# Fitting a nanobody to a helical face of a phage packaging protein

How do you cover a surface that is partly oily and partly polar, without stripping water from groups that then find no partner? That was the problem posed by a putative phage DNA packaging protein from Acinetobacter. Its largely helical site placed leucines, prolines and an isoleucine beside histidines, glutamines and a glutamate.

The target, possibly one domain of the full protein: MSIVDLHEVKRHLHYADDSNDASLKSFIVAANAIIKNYITDNFGSEYPSAIKQAALLLIEYWEQHRKDGGEVSVNGNYLPIPVLSLLNLYRKPTV

The starting nanobody: QWQLVESGGGLVQAGGSLRLSCTASGFPFSTAINGWYRQTAGNEREWVAFITPLGGLYYADSVKGRFTISRDNAKNTVYLQMNSLKPEDTAVYYCATNVRSSPREMSWGQGTPVTVSS

Predicted complex (target, then binder):
Amino acid sequence: MSIVDLHEVKRHLHYADDSNDASLKSFIVAANAIIKNYITDNFGSEYPSAIKQAALLLIEYWEQHRKDGGEVSVNGNYLPIPVLSLLNLYRKPTV
Amino acid sequence: QWQLVESGGGLVQAGGSLRLSCTASGFPFSTAINGWYRQTAGNEREWVAFITPLGGLYYADSVKGRFTISRDNAKNTVYLQMNSLKPEDTAVYYCATNVRSSPREMSWGQGTPVTVSS
């Protein structure tokens, strides 16, 4: 059900240990919910690479902001434009 | 005042290569999501590639395997290496930057035309 898993996220961020696992799991849940709510296309067991890339990009954005000491907004109203660029490929009216 | 300066466009035959460059002044690229979009006449700008602060590389399906994005932090410059060019790659290519503090804003270069002839 998850667009990306913890191992994929840790590889993307170059994290080698488990010290951030709880925070990353929280970001994964949030990214999954936000992205699924934003796109209109449905996928079975495998997401297109652009959707997986969007999830990784969004989690990287949140994690970098968190490490800089900023407040992290994990809601869909403040998605970075590059994330939207990837997701808009899969946002169509449902008939 | 900061700005994005693009270069490297031009005319090339199909199968050829071009390397686009984008240099930022007054702003470090290493802290931003940097990338390239392209636009054909009468259409919206479409995403081509991004590179992130952590060095993550992202490509549109239409260019995967042919285009490579990279960044030289010392020169504050992002590159797009375009190989195996096709006529459908013909567009104006725009450098774009998205900073963490302003995620709903994009800063754009003026664009560099690329024409791929058959």
């Amino acid at each position: 059900m998850s667009i990306v898993d913890l191992h994929e996220v840790k590889r993307h961020l170059h994290y080698a240990d488990d010290s951030n696992d709880a925070s990353l799991k929280s970001f994964i849940v949030a990214a999954n919910a936000i992205i699924k709510n934003y796109i209109t296309d449905n996928f079975g067991s495998e997401y297109p690479s652009a959707i997986k890339q969007a999830a990784l990009l969004l989690i990287e954005y949140w994690e970098q902001h968190r490490k800089d000491g900023g407040e992290v907004s994990v809601n869909g109203n403040y998605l970075p434009i590059p994330v939207l660029s990837l997701l808009n490929l899969y946002r169509k009216p449902t008939v | 005042q900061w700005q994005l300066v693009e270069s490297g466009g031009g005319l090339v035959q199909a199968g050829g290569s071009l390397r686009l460059s984008c240099t930022a002044s007054g702003f470090p690229f290493s802290t931003a999501i940097n990338g390239w979009y392209r636009q054909t006449a009468g259409n919206e700008r479409e995403w081509v590639a991004f590179i992130t602060p952590l060095g993550g590389l992202y490509y549109a399906d239409s260019v995967k395997g042919r285009f490579t994005i990279s960044r030289d932090n010392a020169k504050n410059t992002v590159y797009l290496q375009m190989n195996s060019l096709k006529p459908e790659d013909t567009a104006v290519y725009y450098c774009a930057t998205n900073v963490r503090s302003s995620p709903r804003e994009m800063s754009w270069g003026q664009g560099t035309p690329v024409t791929v002839s058959s």

Nothing here was measured: the structures were predicted, and each outcome came from comparing how their interfaces scored. Numbering is sequential along each chain and follows no antibody scheme.

At the start, the binder's CDR2 lay against target Gln53, Leu57 and Glu60. CDR3 covered target Tyr61 and the stretch around Pro82, while the framework met target Ser85 and Leu86. Each mutant was made from, and compared with, the best design so far, which I will call the template.

## Ile33Met + Pro103Trp

Ile33Met + Pro103Trp was computed to be unfavorable, and the template stayed. In CDR1, Ile33 had rested on target Leu57 and Pro82. In CDR3, Pro103 had touched target Tyr61, Tyr78 and Pro80 and shared a backbone hydrogen bond with Ile81. The mutant could not be placed reliably, so we cannot say which mutation was responsible.

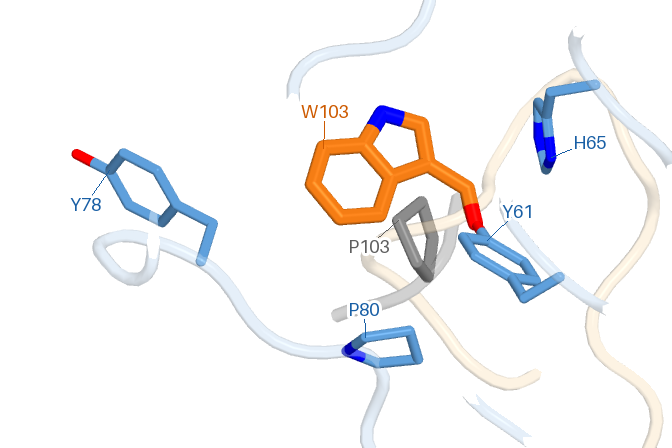
Pro103Trp near target Tyr61, His65, Tyr78 and Pro80, with the old side chain gray, the new one orange and target residues blue. Here and below, any dashes link polar atoms that lie close in one sampled model; the text follows the consensus of the predictions, so the two can differ.

## Ser102Arg

With Ser102Arg in CDR3, the nanobody was more likely to bind, by the model, and this mutant became the template. Neither serine nor arginine held a steady contact. Over in CDR2, Pro53 gained target Gln64, and Tyr58 gained packing on target Leu56 and a hydrogen bond to Glu60, while binder Leu54 lost its backbone bond to that glutamate. Any benefit was apparently indirect.

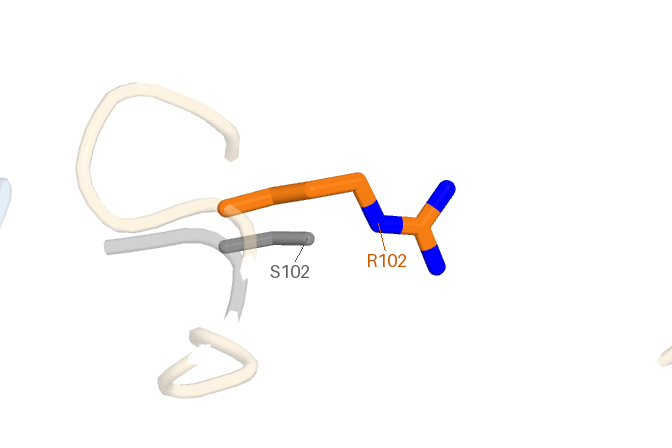
Ser102Arg, with no target residue near enough to draw.

## Asn98Gly

Asn98Gly was predicted to destabilize the complex severely and was dropped. This CDR3 asparagine had leaned on target Pro82, and without it no dependable binding arrangement emerged. Glycine removes the side chain and frees the backbone, so lost packing and a looser loop were both plausible causes.

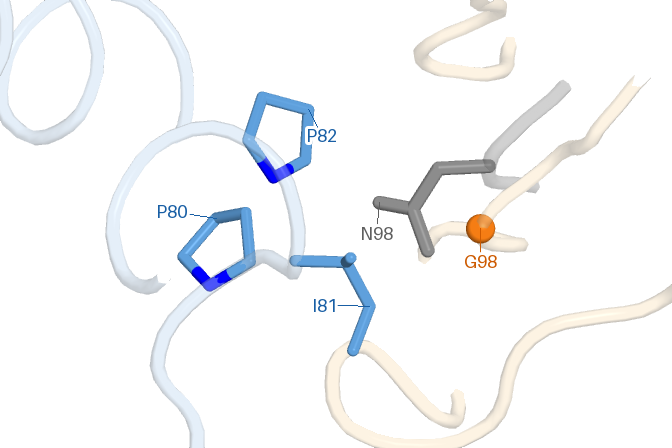
Asn98Gly beside target Pro80, Ile81 and Pro82.

## Gly55Lys + Asn98Trp

Gly55Lys + Asn98Trp was superior by the score, and both mutations entered the template. Where asparagine had reached only target Pro82, the broad indole also covered Tyr61, Pro80 and Ile81. In exchange, binder Pro103 lost target Pro80 and its backbone bond to Ile81, and binder Pro53 left target Gln64. Position 55 in CDR2 only grazed target Glu60, before and after. The tryptophan catches the eye, but this pair alone could not assign credit.

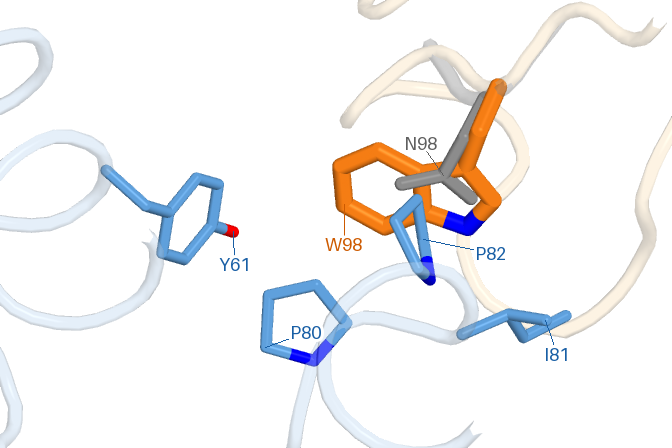
Asn98Trp with target Tyr61, Pro80, Ile81 and Pro82.

## Trp98His + Arg100Tyr

The CDR3 mutant Trp98His + Arg100Tyr was less likely to bind, by the model, and was set aside. His98 hydrogen-bonded to target Tyr61 but no longer reached Pro80 or Ile81. Tyr100 gave up the arginine's salt bridge to target Asp68 and its packing on His65, gaining Gln64 and a backbone bond to Tyr61. The lost charge pair or the smaller ring at 98 may have outweighed the new bonds.

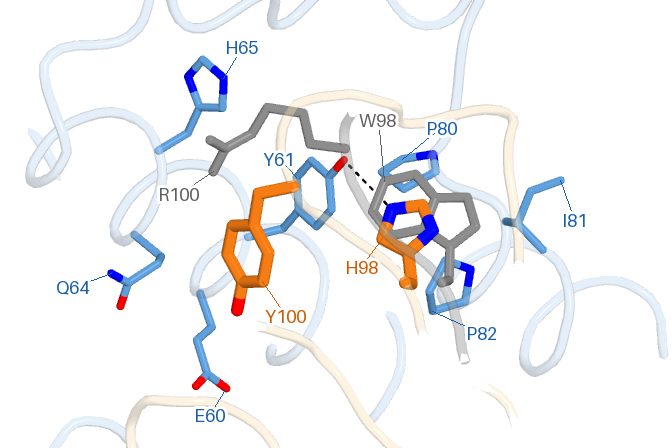
Trp98His + Arg100Tyr among target Tyr61, Gln64, His65 and Pro80 through Pro82.

## Ile33Thr + Thr52Ser

Ile33Thr + Thr52Ser came out inferior by the score, leaving the template as it was. Thr33 still touched target Pro82. Ser52 in CDR2 kept the hydrogen bond to target Glu60 but lost the threonine's packing there. Both mutations trimmed nonpolar surface, which may have cost more than was gained when binder Pro53 and Leu54 recovered earlier contacts.

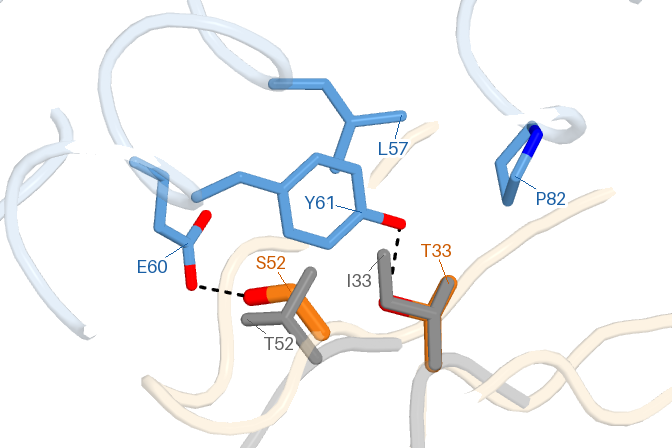
Ile33Thr + Thr52Ser near target Leu57, Glu60, Tyr61 and Pro82.

## Trp98Asn

The reversal Trp98Asn was computed to be about neutral, so the template kept its tryptophan. Asparagine again touched only target Pro82, but binder Pro103 regained target Pro80 and the backbone bond to Ile81, and binder Pro53 returned to target Gln64. The two arrangements seemed to be an even trade. Notice that this mutant still carried Lys55. That pointed to the lysine as the source of the earlier gain, although its glancing contact did not explain why.

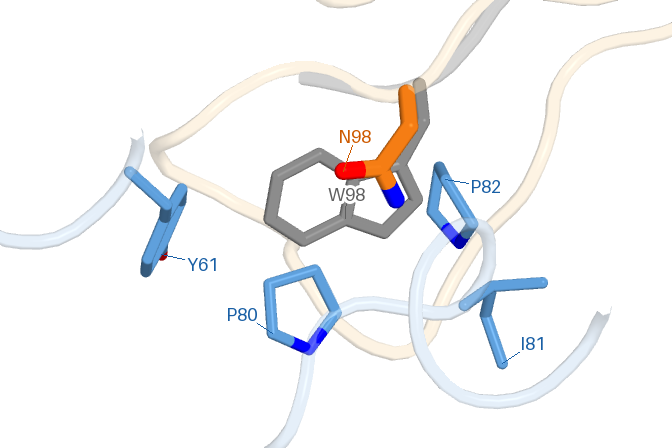
Trp98Asn alongside target Tyr61, Pro80, Ile81 and Pro82.

## Thr52Tyr + Glu105Val

Thr52Tyr + Glu105Val was computed to be strongly unfavorable and went no further. Thr52 had packed against and hydrogen-bonded to target Glu60, whereas Glu105 in CDR3 had merely brushed target Ile81. The mutant had no trustworthy placement. A bulky ring may not have fitted the threonine's space, though losing the glutamate could also have mattered.

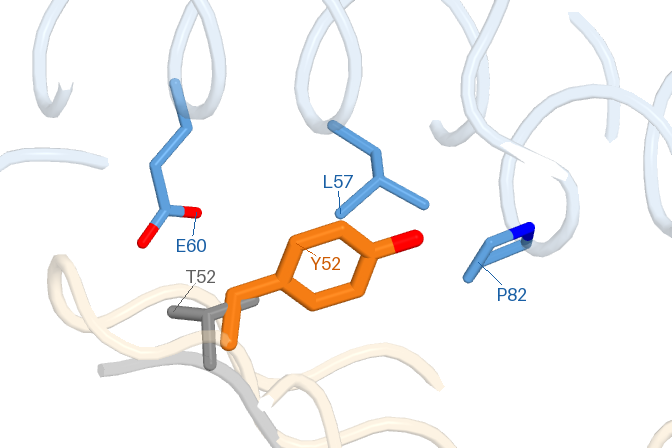
Thr52Tyr laid onto the template's pose, with target Leu57, Glu60 and Pro82.

## Phe50Asp

Phe50Asp left the nanobody far less likely to bind, by the model, and was rejected. This CDR2 ring had sat on target Leu57, Pro82 and Leu86, and with aspartate the complex became uncertain. The likely reason was that a short carboxylate fills little of such a patch and pays heavily to shed its water there.

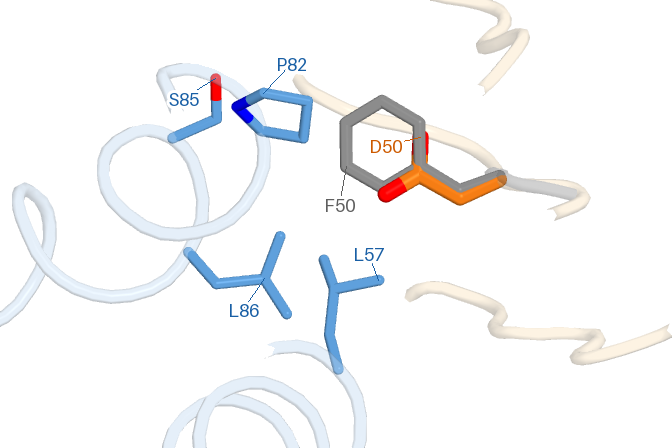
Phe50Asp superimposed on the template's pose, with target Leu57, Pro82, Ser85 and Leu86.

## Trp98Met + Pro103Ile

Trp98Met + Pro103Ile was far inferior by the score and was not kept. Met98 retained target Tyr61, Pro80 and Pro82 but lost Ile81. Ile103, replacing a proline that by then hardly met the target, packed on Tyr61 and Tyr78 and made a backbone bond to Ile81. These contacts did not explain the drop. Perhaps the proline's rigidity had helped shape CDR3.

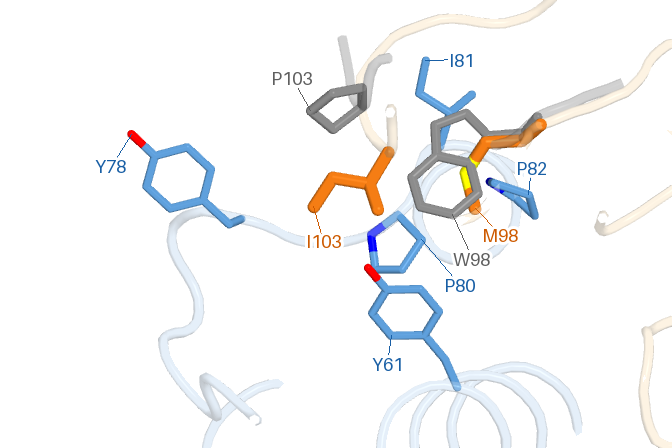
Trp98Met + Pro103Ile with target Tyr61, Tyr78, Pro80, Ile81 and Pro82.

## Phe50Tyr + Leu54Arg

Together, Phe50Tyr + Leu54Arg were predicted to stabilize the complex, giving a new template. Tyr50 preserved the packing on target Leu57, Pro82 and Leu86 and added a hydrogen bond to the backbone of Pro82. Arg54 stayed on target Gln64 but lacked the leucine's contact with Glu60, and framework Tyr37 lost its packing on target Ser85. A ring that both covers the patch and satisfies a backbone group is an attractive explanation, but neither mutation was tested alone.

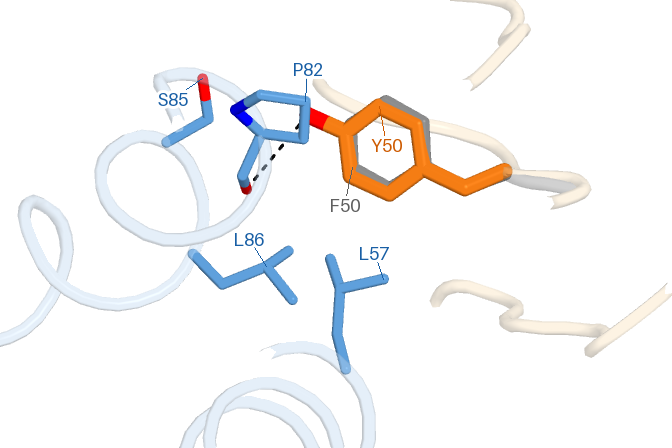
Phe50Tyr against target Leu57, Pro82, Ser85 and Leu86.

## Tyr59His

Tyr59His was about level by the score, and the template stood. Both residues at this CDR2 position bonded to target Gln53 through the main chain, which a different ring could leave undisturbed.

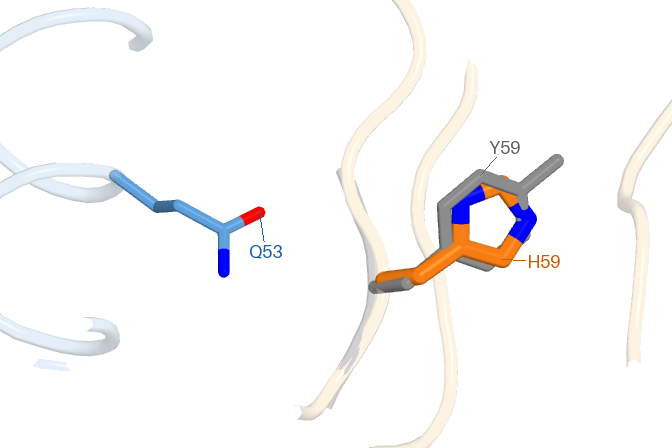
Tyr59His next to target Gln53.

## Tyr58Val

For Tyr58Val, the prediction was a sharply destabilized complex, so tyrosine stayed. It had packed on target His12, Gln53, Leu56 and Leu57, with hydrogen bonds to His12, Glu60 and the Leu56 backbone. Valine kept only the packing on Gln53 and Leu57. Binder Tyr50 also lost its hydrogen bond, and binder Arg54 moved from target Gln64 to Leu13, His14 and Tyr15. The position apparently needed the reach and hydroxyl that valine lacks.

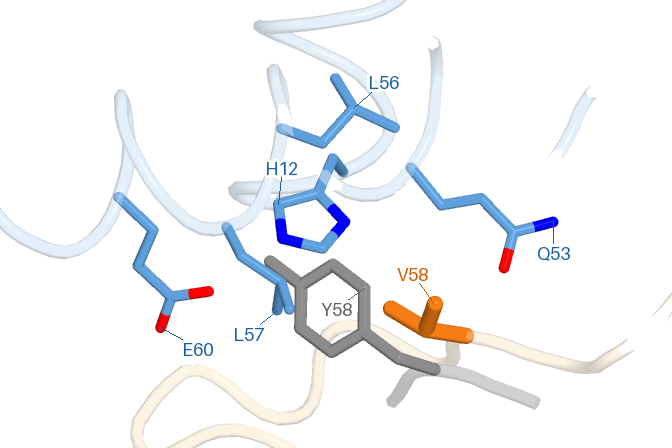
Tyr58Val amid target His12, Gln53, Leu56, Leu57 and Glu60.

## Tyr59Arg

The Tyr59Arg mutant was about as likely to bind as the template, by the model, and did not replace it. The backbone bond to target Gln53 survived even with a long, charged residue, again suggesting that this side chain mattered little.

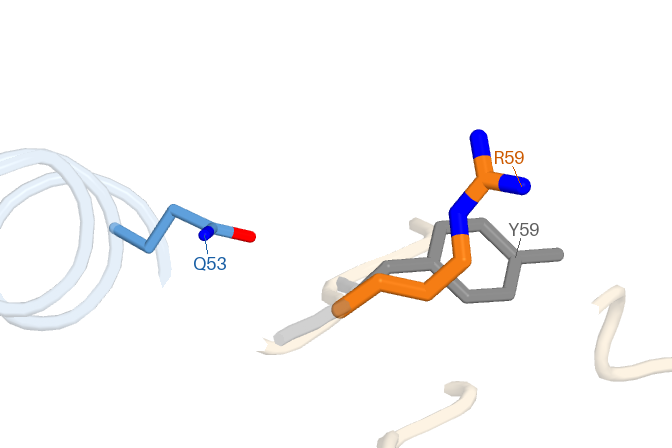
Tyr59Arg next to target Gln53.

## Arg54Asn + Met106Asp

Arg54Asn + Met106Asp was computed to be highly unfavorable and was discarded. Arg54 had lain against target Gln64, and Met106 in CDR3 against target Ile81 and Pro82. No convincing complex emerged for the mutant. Aspartate facing nonpolar residues recalled Phe50Asp, but the mutation at 54 may have shared the blame.

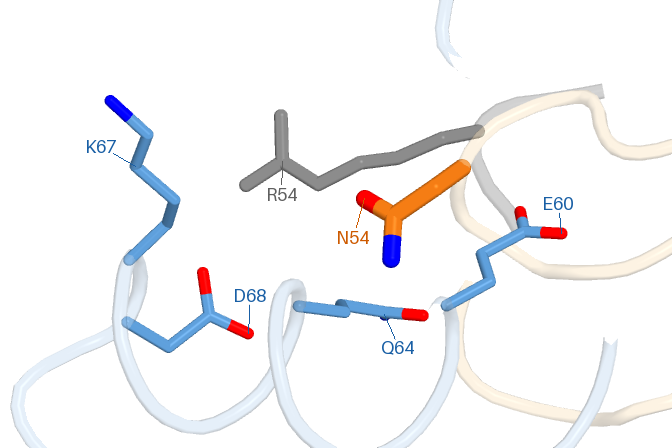
Arg54Asn overlaid on the template's pose, with target Glu60, Gln64, Lys67 and Asp68.

## Ile33Trp

Ile33Trp was predicted to destabilize the complex, and the template kept isoleucine. That residue touched only target Pro82, while tryptophan also reached Leu57, Tyr61, Pro80 and Val83. The wider contact did not account for the result, though crowding in the middle of the interface was one possibility.

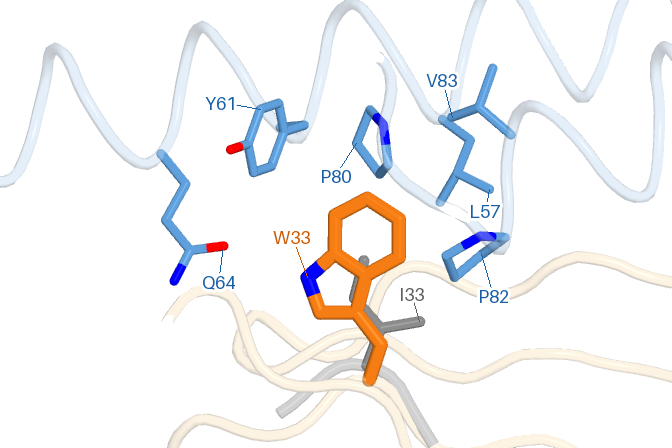
Ile33Trp with target Leu57, Tyr61, Gln64, Pro80, Pro82 and Val83.

## Phe50Tyr + Leu54Arg + Gly55Lys + Asn98Trp + Ser102Arg

The best design carried these mutations and was, by the model, far more likely to bind than the starting nanobody. Its interface was predicted with confidence.

Its sequence: QWQLVESGGGLVQAGGSLRLSCTASGFPFSTAINGWYRQTAGNEREWVAYITPRKGLYYADSVKGRFTISRDNAKNTVYLQMNSLKPEDTAVYYCATWVRSRPREMSWGQGTPVTVSS

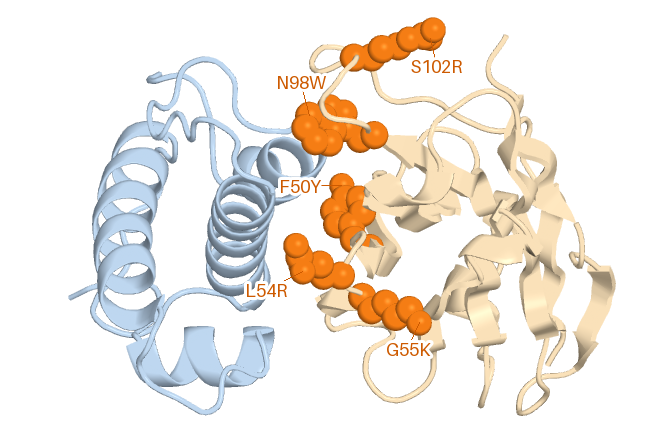
The whole final complex, with the target pale blue, the binder pale orange and side chains that differ from the start as orange spheres.

So what does this target want? The predictions favored two aromatic anchors in the binder's CDR2: a tyrosine at 58, bonding to target His12 and Glu60, and a ring at 50 over target Leu57, Pro82 and Leu86. At 50, tyrosine did best, in the company of binder Arg54. Around target Pro82, the binder's position 98 accepted tryptophan or asparagine, while 33 preferred isoleucine to tryptophan.

The predictions also favored binder Arg102 and probably Lys55, for reasons their own contacts did not reveal. Keeping binder Thr52, Arg100, Pro103 and Met106 looked prudent, though that evidence came only from paired mutations. Position 59 bonded through its backbone and tolerated both replacements.

What the predictions argued against was aspartate facing the nonpolar patch, glycine at 98, a short side chain at 58, and the assumption that touching more of the target makes a better binder.